Side-chain changes in a minibinder against a YhcH/YjgK/YiaL family protein

The starting design is a helical minibinder of 67 residues that rests two helices and their neighbouring loops against its target, a YhcH/YjgK/YiaL family protein. All structures and binding changes here come from a computer model's assessment of each interface, not from measurement.

Target sequence: MIFGNIAHEKTYSNINKDLLTCFEYAKNNSLVDLEKGSYAIDGEDIFVNIVEYETVEKEERFWEAHKKYIDIHYMLEGSERIDIGFIENLIQKEYKEKDDFLPLEGEANGYVTLEKGDFLICYPEDAHMTAIKVNEKNKVKKAIFKVILR

Starting design: RDVARVLYRFFSEASSRKQANSMYEIEDKAEKLSEEEFEEFVEVVESSDPEDLDEGLEKLKEFLGLN

Modelled complex:
Amino acid sequence: MIFGNIAHEKTYSNINKDLLTCFEYAKNNSLVDLEKGSYAIDGEDIFVNIVEYETVEKEERFWEAHKKYIDIHYMLEGSERIDIGFIENLIQKEYKEKDDFLPLEGEANGYVTLEKGDFLICYPEDAHMTAIKVNEKNKVKKAIFKVILR
Amino acid sequence: RDVARVLYRFFSEASSRKQANSMYEIEDKAEKLSEEEFEEFVEVVESSDPEDLDEGLEKLKEFLGLN
């Protein structure tokens, strides 16, 4: 997984080309001004979901991982805690292929605080639990890029 | 009361544009519910399988009359 900030994009110039396409999309479009919705970048292979929600207590959240798509969580407004781990260190439940959803149980290896301009790239081995409050419950606006694995 | 909070804390992340757009349609309709209707909406959400987003979205659309 990669935790970084969009202001330092040149640090990531050697990563997957489709991930770089997402960074270009973020720089060339005012994502914060987009309405909630799903936007195609390259058909169903690369798209971005604009979501808005309030952060909650950790106890209300669940672990997830994805096998078909790489996630980029990119914060537009507000902040959230994301607990992180690796799928081999967690109890894996039944993979839901139709939803590209691997539910998991267990303890986090660590966490990041995702603030405006920060991103977290999650590959299939990168388990994550999102939407956790930092200090107090806050509203967030977040872009979630989905990049198909080839 | 917060429709987005109820939905996004319960269901997995949408994996397709169709799923994401269905979520937004449900969210918009549910914002207009009466207090009693919202309590029923929450019950339908919480009776769903959080690990089966497609099934959950179909149930909520039926409840809201969006089919």

On the binder's first helix, Tyr8 lies against target Tyr53, while Arg5 and Arg9 pair with target Glu54 and Glu60. The following loop extends Glu13 toward target His66 and Lys146. The second helix sets Arg17 and Tyr24 on the strands around target Ser38, and several binder residues gather at target Asp99. Each variant is made from, and compared with, the best design so far, called the template.

Arginine in place of binder Asp2 is predicted to diminish binding. The aspartate, just before the first helix, lies near the like charge of target Glu54, so a positive residue might seem suitable. The variant cannot be placed reliably on the target, however, and the contacts offer no explanation. Asp2 stays.

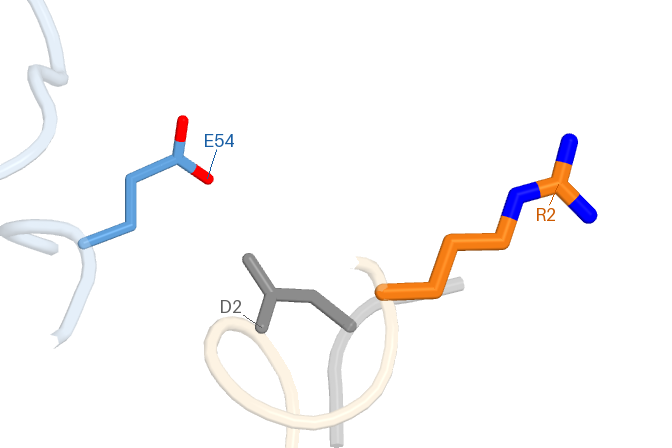
Arginine in place of Asp2 beside target Glu54, with the old side chain gray, the new one orange and the target blue. Only one of the repeated predictions is pictured each time, with dashes for its possible hydrogen bonds; the text goes by what most predictions agree on, which may be fewer bonds.

Isoleucine in place of Ser16, asparagine in place of Gln19 and glutamine in place of Ala20 are together expected to reduce affinity sharply. In the template, Gln19 hydrogen-bonds to target Asp99, while the small Ser16 and Ala20 only graze the target. The variant's position is uncertain. Shortening the amide or crowding either small site could be responsible, and none of the three is kept.

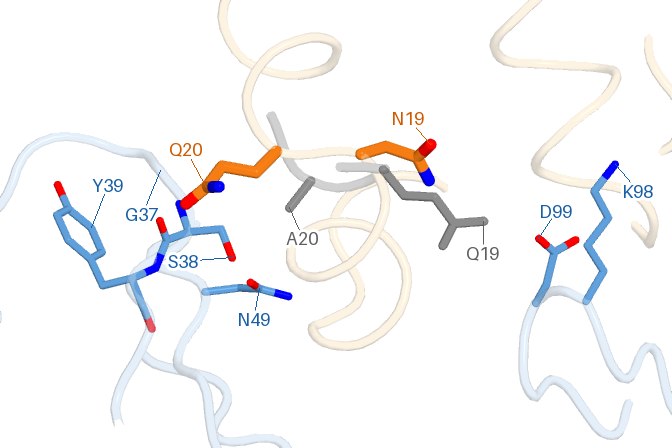
Glutamine in place of Ala20 and asparagine in place of Gln19, overlaid on the template's pose near target Ser38, Asn49 and Asp99.

Phenylalanine in place of Tyr24, on the second helix, is predicted to boost binding. Removing the hydroxyl gives up hydrogen bonds to the backbone of target Gly37 and Ile50, but the ring stays against Lys36 and Gly37 and now also meets Ser38 and Val51. This patch apparently rewards close nonpolar contact more than a polar group that must shed water to bind. Phe24 enters the template.

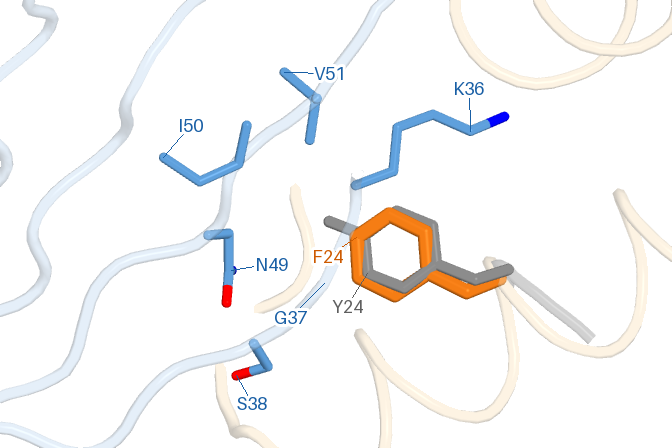
Phenylalanine in place of Tyr24, with target Lys36, Gly37, Ser38, Ile50 and Val51.

With serine in place of Arg17, a large reduction in affinity is expected. The arginine stretches from the second helix across target Ser38, Ala40, Glu44 and Phe47, hydrogen-bonding to both the backbone and the side chain of Ser38. Serine offers only a hydrogen bond to Glu44, probably a poor return for so much lost surface. The template keeps its arginine.

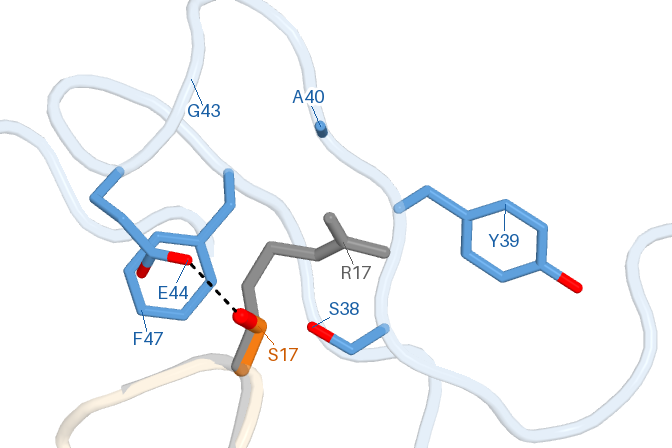
Serine in place of Arg17, with target Ser38, Ala40, Glu44 and Phe47.

Phenylalanine in place of Arg17 is predicted to diminish binding greatly. The ring covers target Ser38, Tyr39, Ala40 and Phe47, but the hydrogen bonds to Ser38 and the contact with Glu44 disappear, and binder Ser15 no longer rests against target Asp99. Bulk alone seems unable to replace a long side chain with a polar tip, and the mutation is set aside.

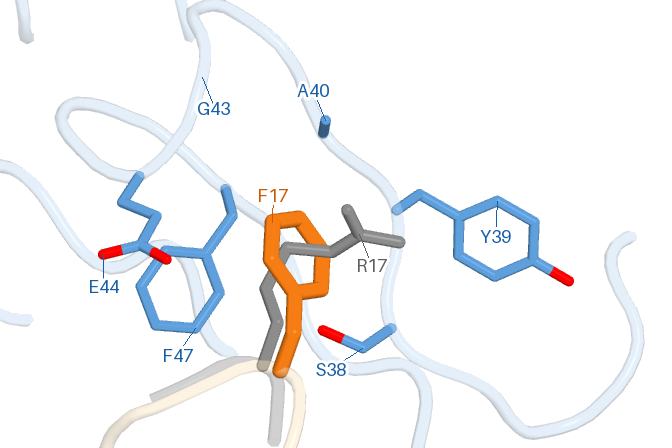
Phenylalanine in place of Arg17, with target Ser38, Tyr39, Ala40 and Phe47.

A variant with histidine in place of Ser15, leucine in place of Asn21 and arginine in place of Leu53 is expected to reduce affinity. Each new residue adds contact: His15 spreads over target Lys98 to Asp100, Leu21 settles on Ser38, and Arg53 forms a salt bridge with Glu64. Elsewhere, binder Glu13 gains target His73 but loses its salt bridge to Lys146, and binder Arg9 loses its backbone hydrogen bond to target Arg61. Such losses may outweigh the gains, though no single mutation can be blamed. The template is unchanged.

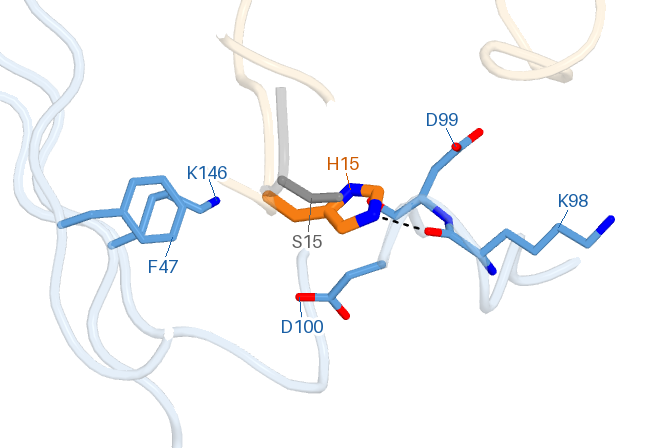
Histidine in place of Ser15, with target Lys98, Asp99, Asp100 and Lys146.

Predicted binding diminishes steeply with tyrosine in place of Arg17. No dependable placement emerges, so the new contacts are unknown. Taken with serine and phenylalanine, the result suggests that the surface from target Ser38 to Phe47 prefers arginine's combination of reach, flexibility and hydrogen-bond donors. Arg17 remains.

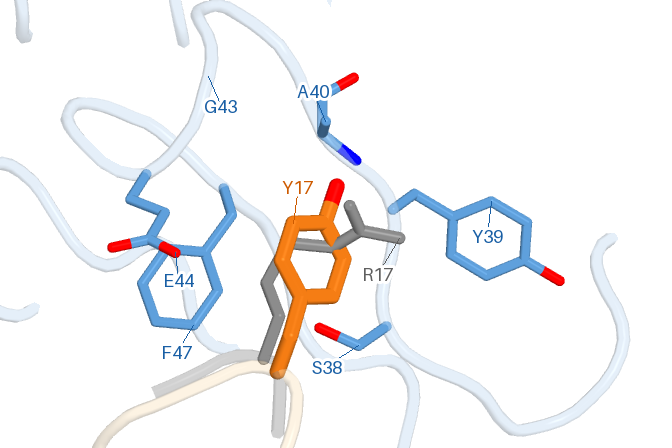
Tyrosine in place of Arg17, with target Ser38, Ala40, Glu44 and Phe47.

Leucine in place of Arg5, phenylalanine in place of Tyr8 and tyrosine in place of Phe11 are jointly predicted to diminish binding. Leu5 cannot keep the salt bridge to target Glu54, Phe8 only brushes Tyr53, and Tyr11 finds no lasting partner. The backbone hydrogen bonds from binder positions 8 and 9 to target Arg61 also go. The first helix appears to loosen as a whole, and the set is not retained.

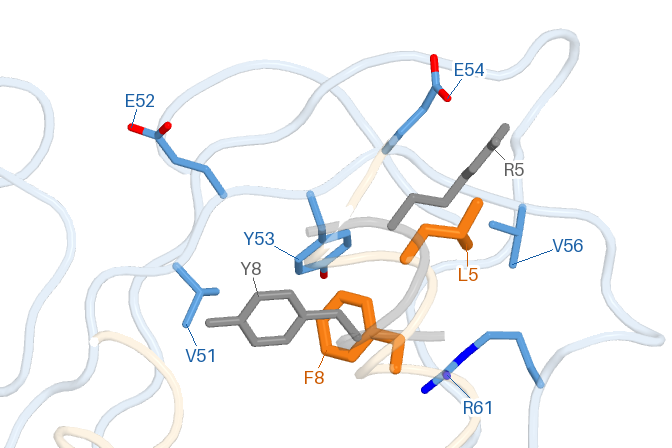
Phenylalanine in place of Tyr8 and leucine in place of Arg5, with target Tyr53, Glu54, Val56 and Arg61.

Glutamate in place of binder Asp54, on the fourth helix, is expected to enhance affinity. Both residues make a backbone hydrogen bond to target Asp99 and sit near its like charge. Contact with target Lys98 is lost, as is that between binder Glu13 and target Ile144, so the contacts do not account for the gain. The glutamate is carried forward.

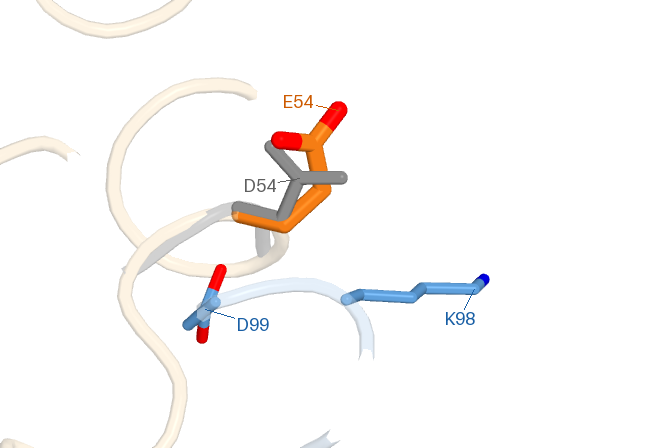
Glutamate in place of binder Asp54, with target Lys98 and Asp99.

Isoleucine in place of Tyr8 is expected to reduce affinity severely. It keeps contact with target Tyr53 and trades Val51 for Val56 and Ala131, but loses the backbone hydrogen bond to Arg61. Next door, binder Arg9 loses its own bond to Arg61 and its salt bridge with target Glu60. Isoleucine branches close to the backbone, which may disturb how this turn of helix sits. The mutation is dropped.

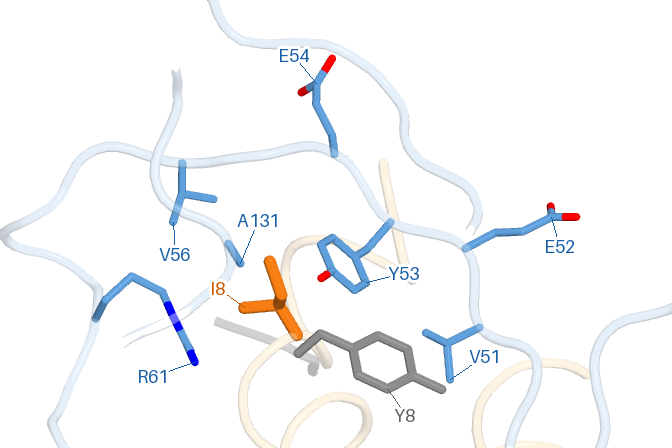
Isoleucine in place of Tyr8, with target Val51, Tyr53, Val56, Arg61 and Ala131.

Together, serine in place of Arg5, arginine in place of Phe10 and serine in place of Asp52 are predicted to boost binding. The salt bridge to target Glu54 is given up, but two like-charge pairings go too: binder Arg5 with target Lys137, and binder Asp52 with target Asp99. Position 10 stays at the fringe, and binder Asp2 gains a hydrogen bond to the backbone of target Glu54. Relief of repulsion is a plausible cause, although the contributions cannot be separated. All three join the template.

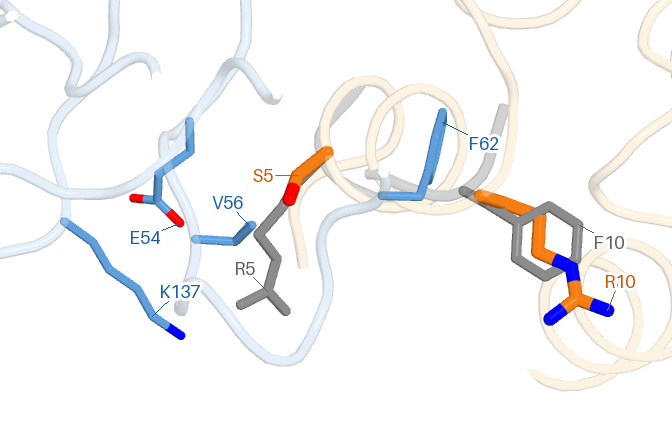
Serine in place of Arg5 and arginine in place of Phe10, with target Glu54, Val56, Phe62 and Lys137.

With leucine in place of Tyr8, enhanced affinity is expected. Where tyrosine lies against target Val51 and Tyr53, leucine nestles among Tyr53, Val56, Arg61 and Ala131 and preserves the backbone hydrogen bond to Arg61. Binder Asp28 also gains a salt bridge with target Lys36. Branching one carbon farther out than isoleucine may let leucine fill the site without unsettling the helix, though the two are tested in different templates. Leu8 is adopted.

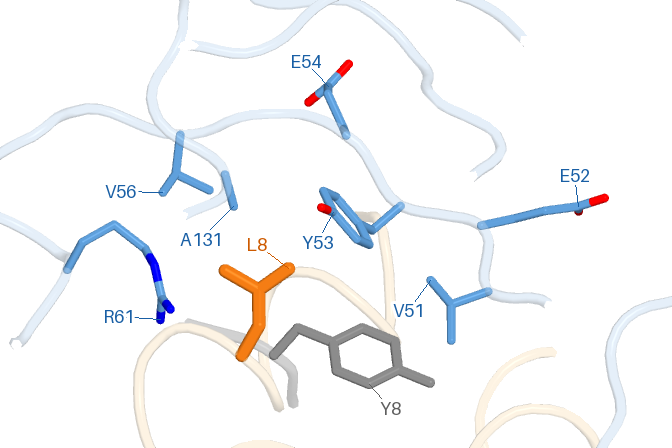
Leucine in place of Tyr8, with target Tyr53, Val56, Arg61 and Ala131.

Valine in place of Ala20 is predicted to diminish binding substantially. Alanine just skims target Ser38 and Asn49, whereas valine presses on both, and binder Ser15 loses its close fit against target Asp99. The second helix probably has little room over these polar residues, a reading consistent with the earlier variant containing Gln20. Alanine is kept.

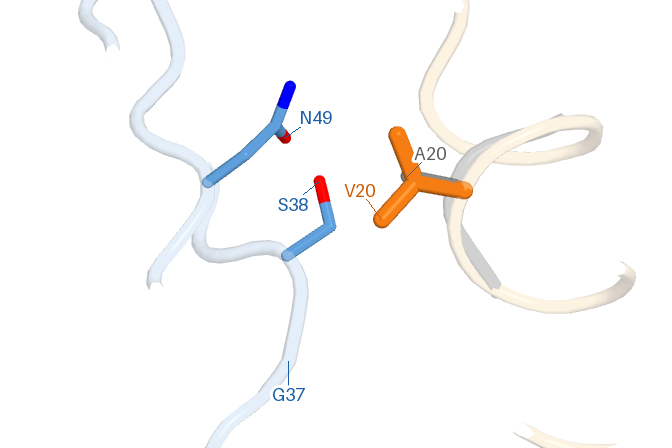
Valine in place of Ala20, with target Gly37, Ser38 and Asn49.

Glutamine in place of Glu27 leaves predicted binding about the same. The salt bridge from the second helix to target Lys36 fades to a glancing contact. Binder Asp28 also pairs with that lysine, which may make a second acid dispensable. The template stays as it is.

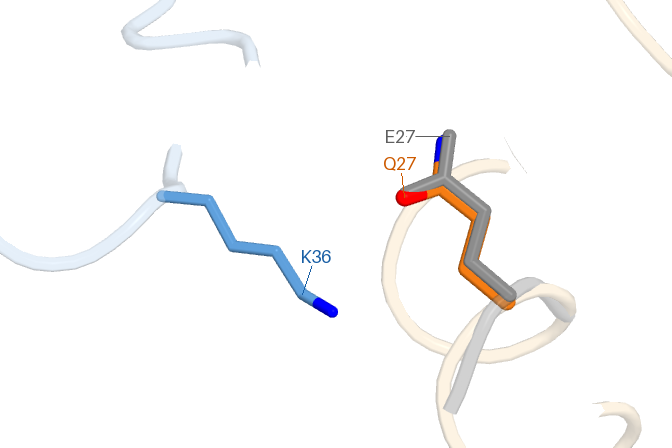
Glutamine in place of Glu27, with target Lys36.

Alanine in place of Glu27 is expected to have little effect on affinity. The short side chain forfeits the bridge to target Lys36 and makes no consistent contact of its own. Neither charge nor length seems to matter much here, and Glu27 remains.

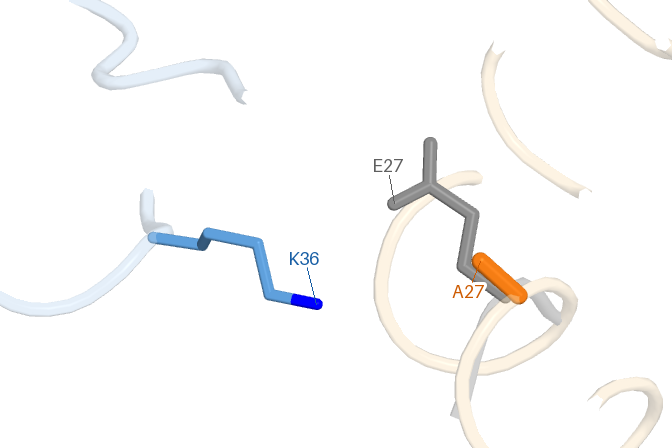
Alanine in place of Glu27, with target Lys36.

For threonine in place of Ser5, no appreciable change in binding is predicted. Both residues hydrogen-bond to the backbone of target Glu54, and the added methyl group finds no new partner. Either small hydroxyl residue appears to serve, and the template retains serine.

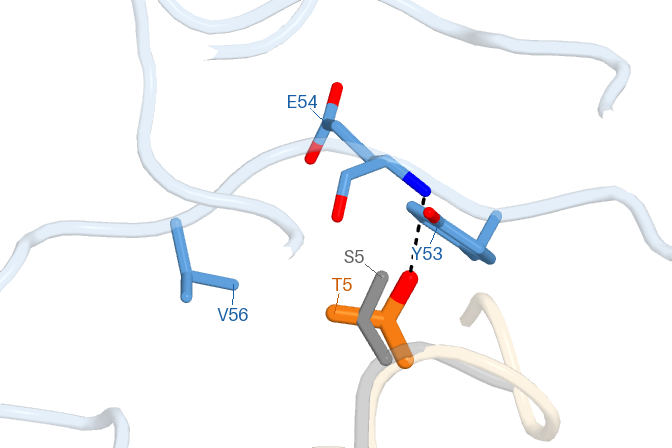
Threonine in place of Ser5, with target Tyr53, Glu54 and Val56.

Leucine in place of Ala4, tyrosine in place of Leu8 and phenylalanine in place of Glu13 are expected, in combination, to reduce affinity. Position 4 leaves target Tyr53, and position 8 gives up Val56 and Ala131. Phe13 lies against target Tyr53 and Ile144 but cannot reproduce the glutamate's hydrogen bonds to His66 and His73 or its salt bridge with Lys146. Tyrosine alone has already fared worse than leucine at position 8, so the cost of the other two mutations is uncertain. None is kept.

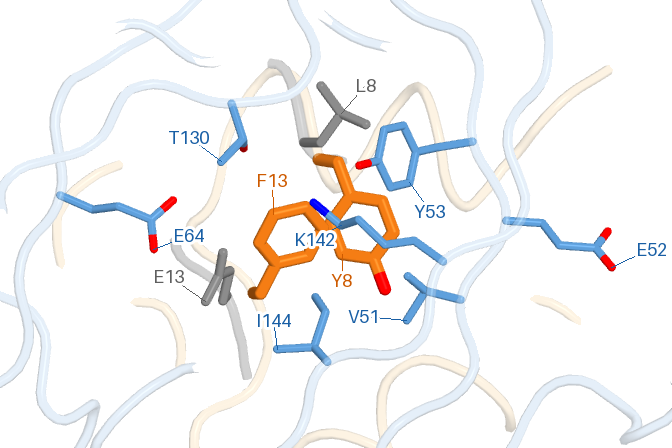
Phenylalanine in place of Glu13 and tyrosine in place of Leu8, with target Val51, Tyr53, Glu64 and Ile144.

The best design overall carries Ser5, Leu8, Arg10, Phe24, Ser52 and Glu54, a combination predicted to boost binding greatly over the start.

Final design: RDVASVLLRRFSEASSRKQANSMFEIEDKAEKLSEEEFEEFVEVVESSDPESLEEGLEKLKEFLGLN

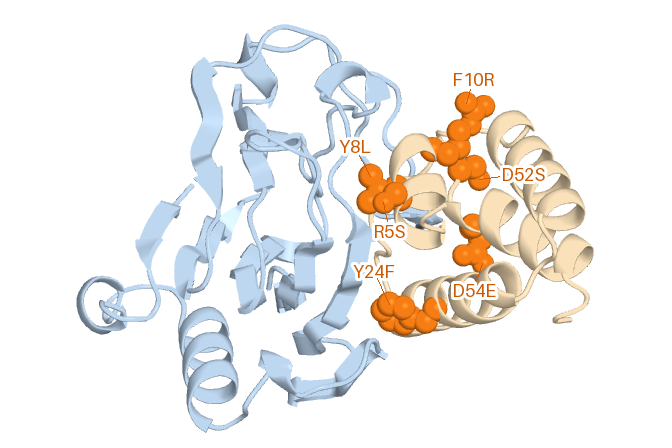
The final complex, with the target pale blue, the binder pale orange and the side chains that differ from the start as orange spheres.

Against this target, the predictions favor a binder resting on three side chains: leucine at position 8 among target Tyr53, Val56, Arg61 and Ala131; arginine at 17 across target Ser38, Ala40, Glu44 and Phe47; and phenylalanine at 24 against target Lys36, Gly37 and Val51. Around these, they favor alanine at 20 and glutamate over aspartate at 54, and they accept serine or threonine at 5. The preferred design also keeps binder Glu13 beside target His66, His73 and Lys146, and surrounds target Asp99 with hydrogen bonds and a neutral residue at 52, although these features are tested only in combination.

The changes the predictions disfavor most are a short or aromatic residue at 17, added bulk at 20 and isoleucine at 8, followed by arginine at 2. The salt bridge at 27 can be spared. New contact, as the modelled variants repeatedly suggest, is of little value when it displaces the interactions of neighbouring residues.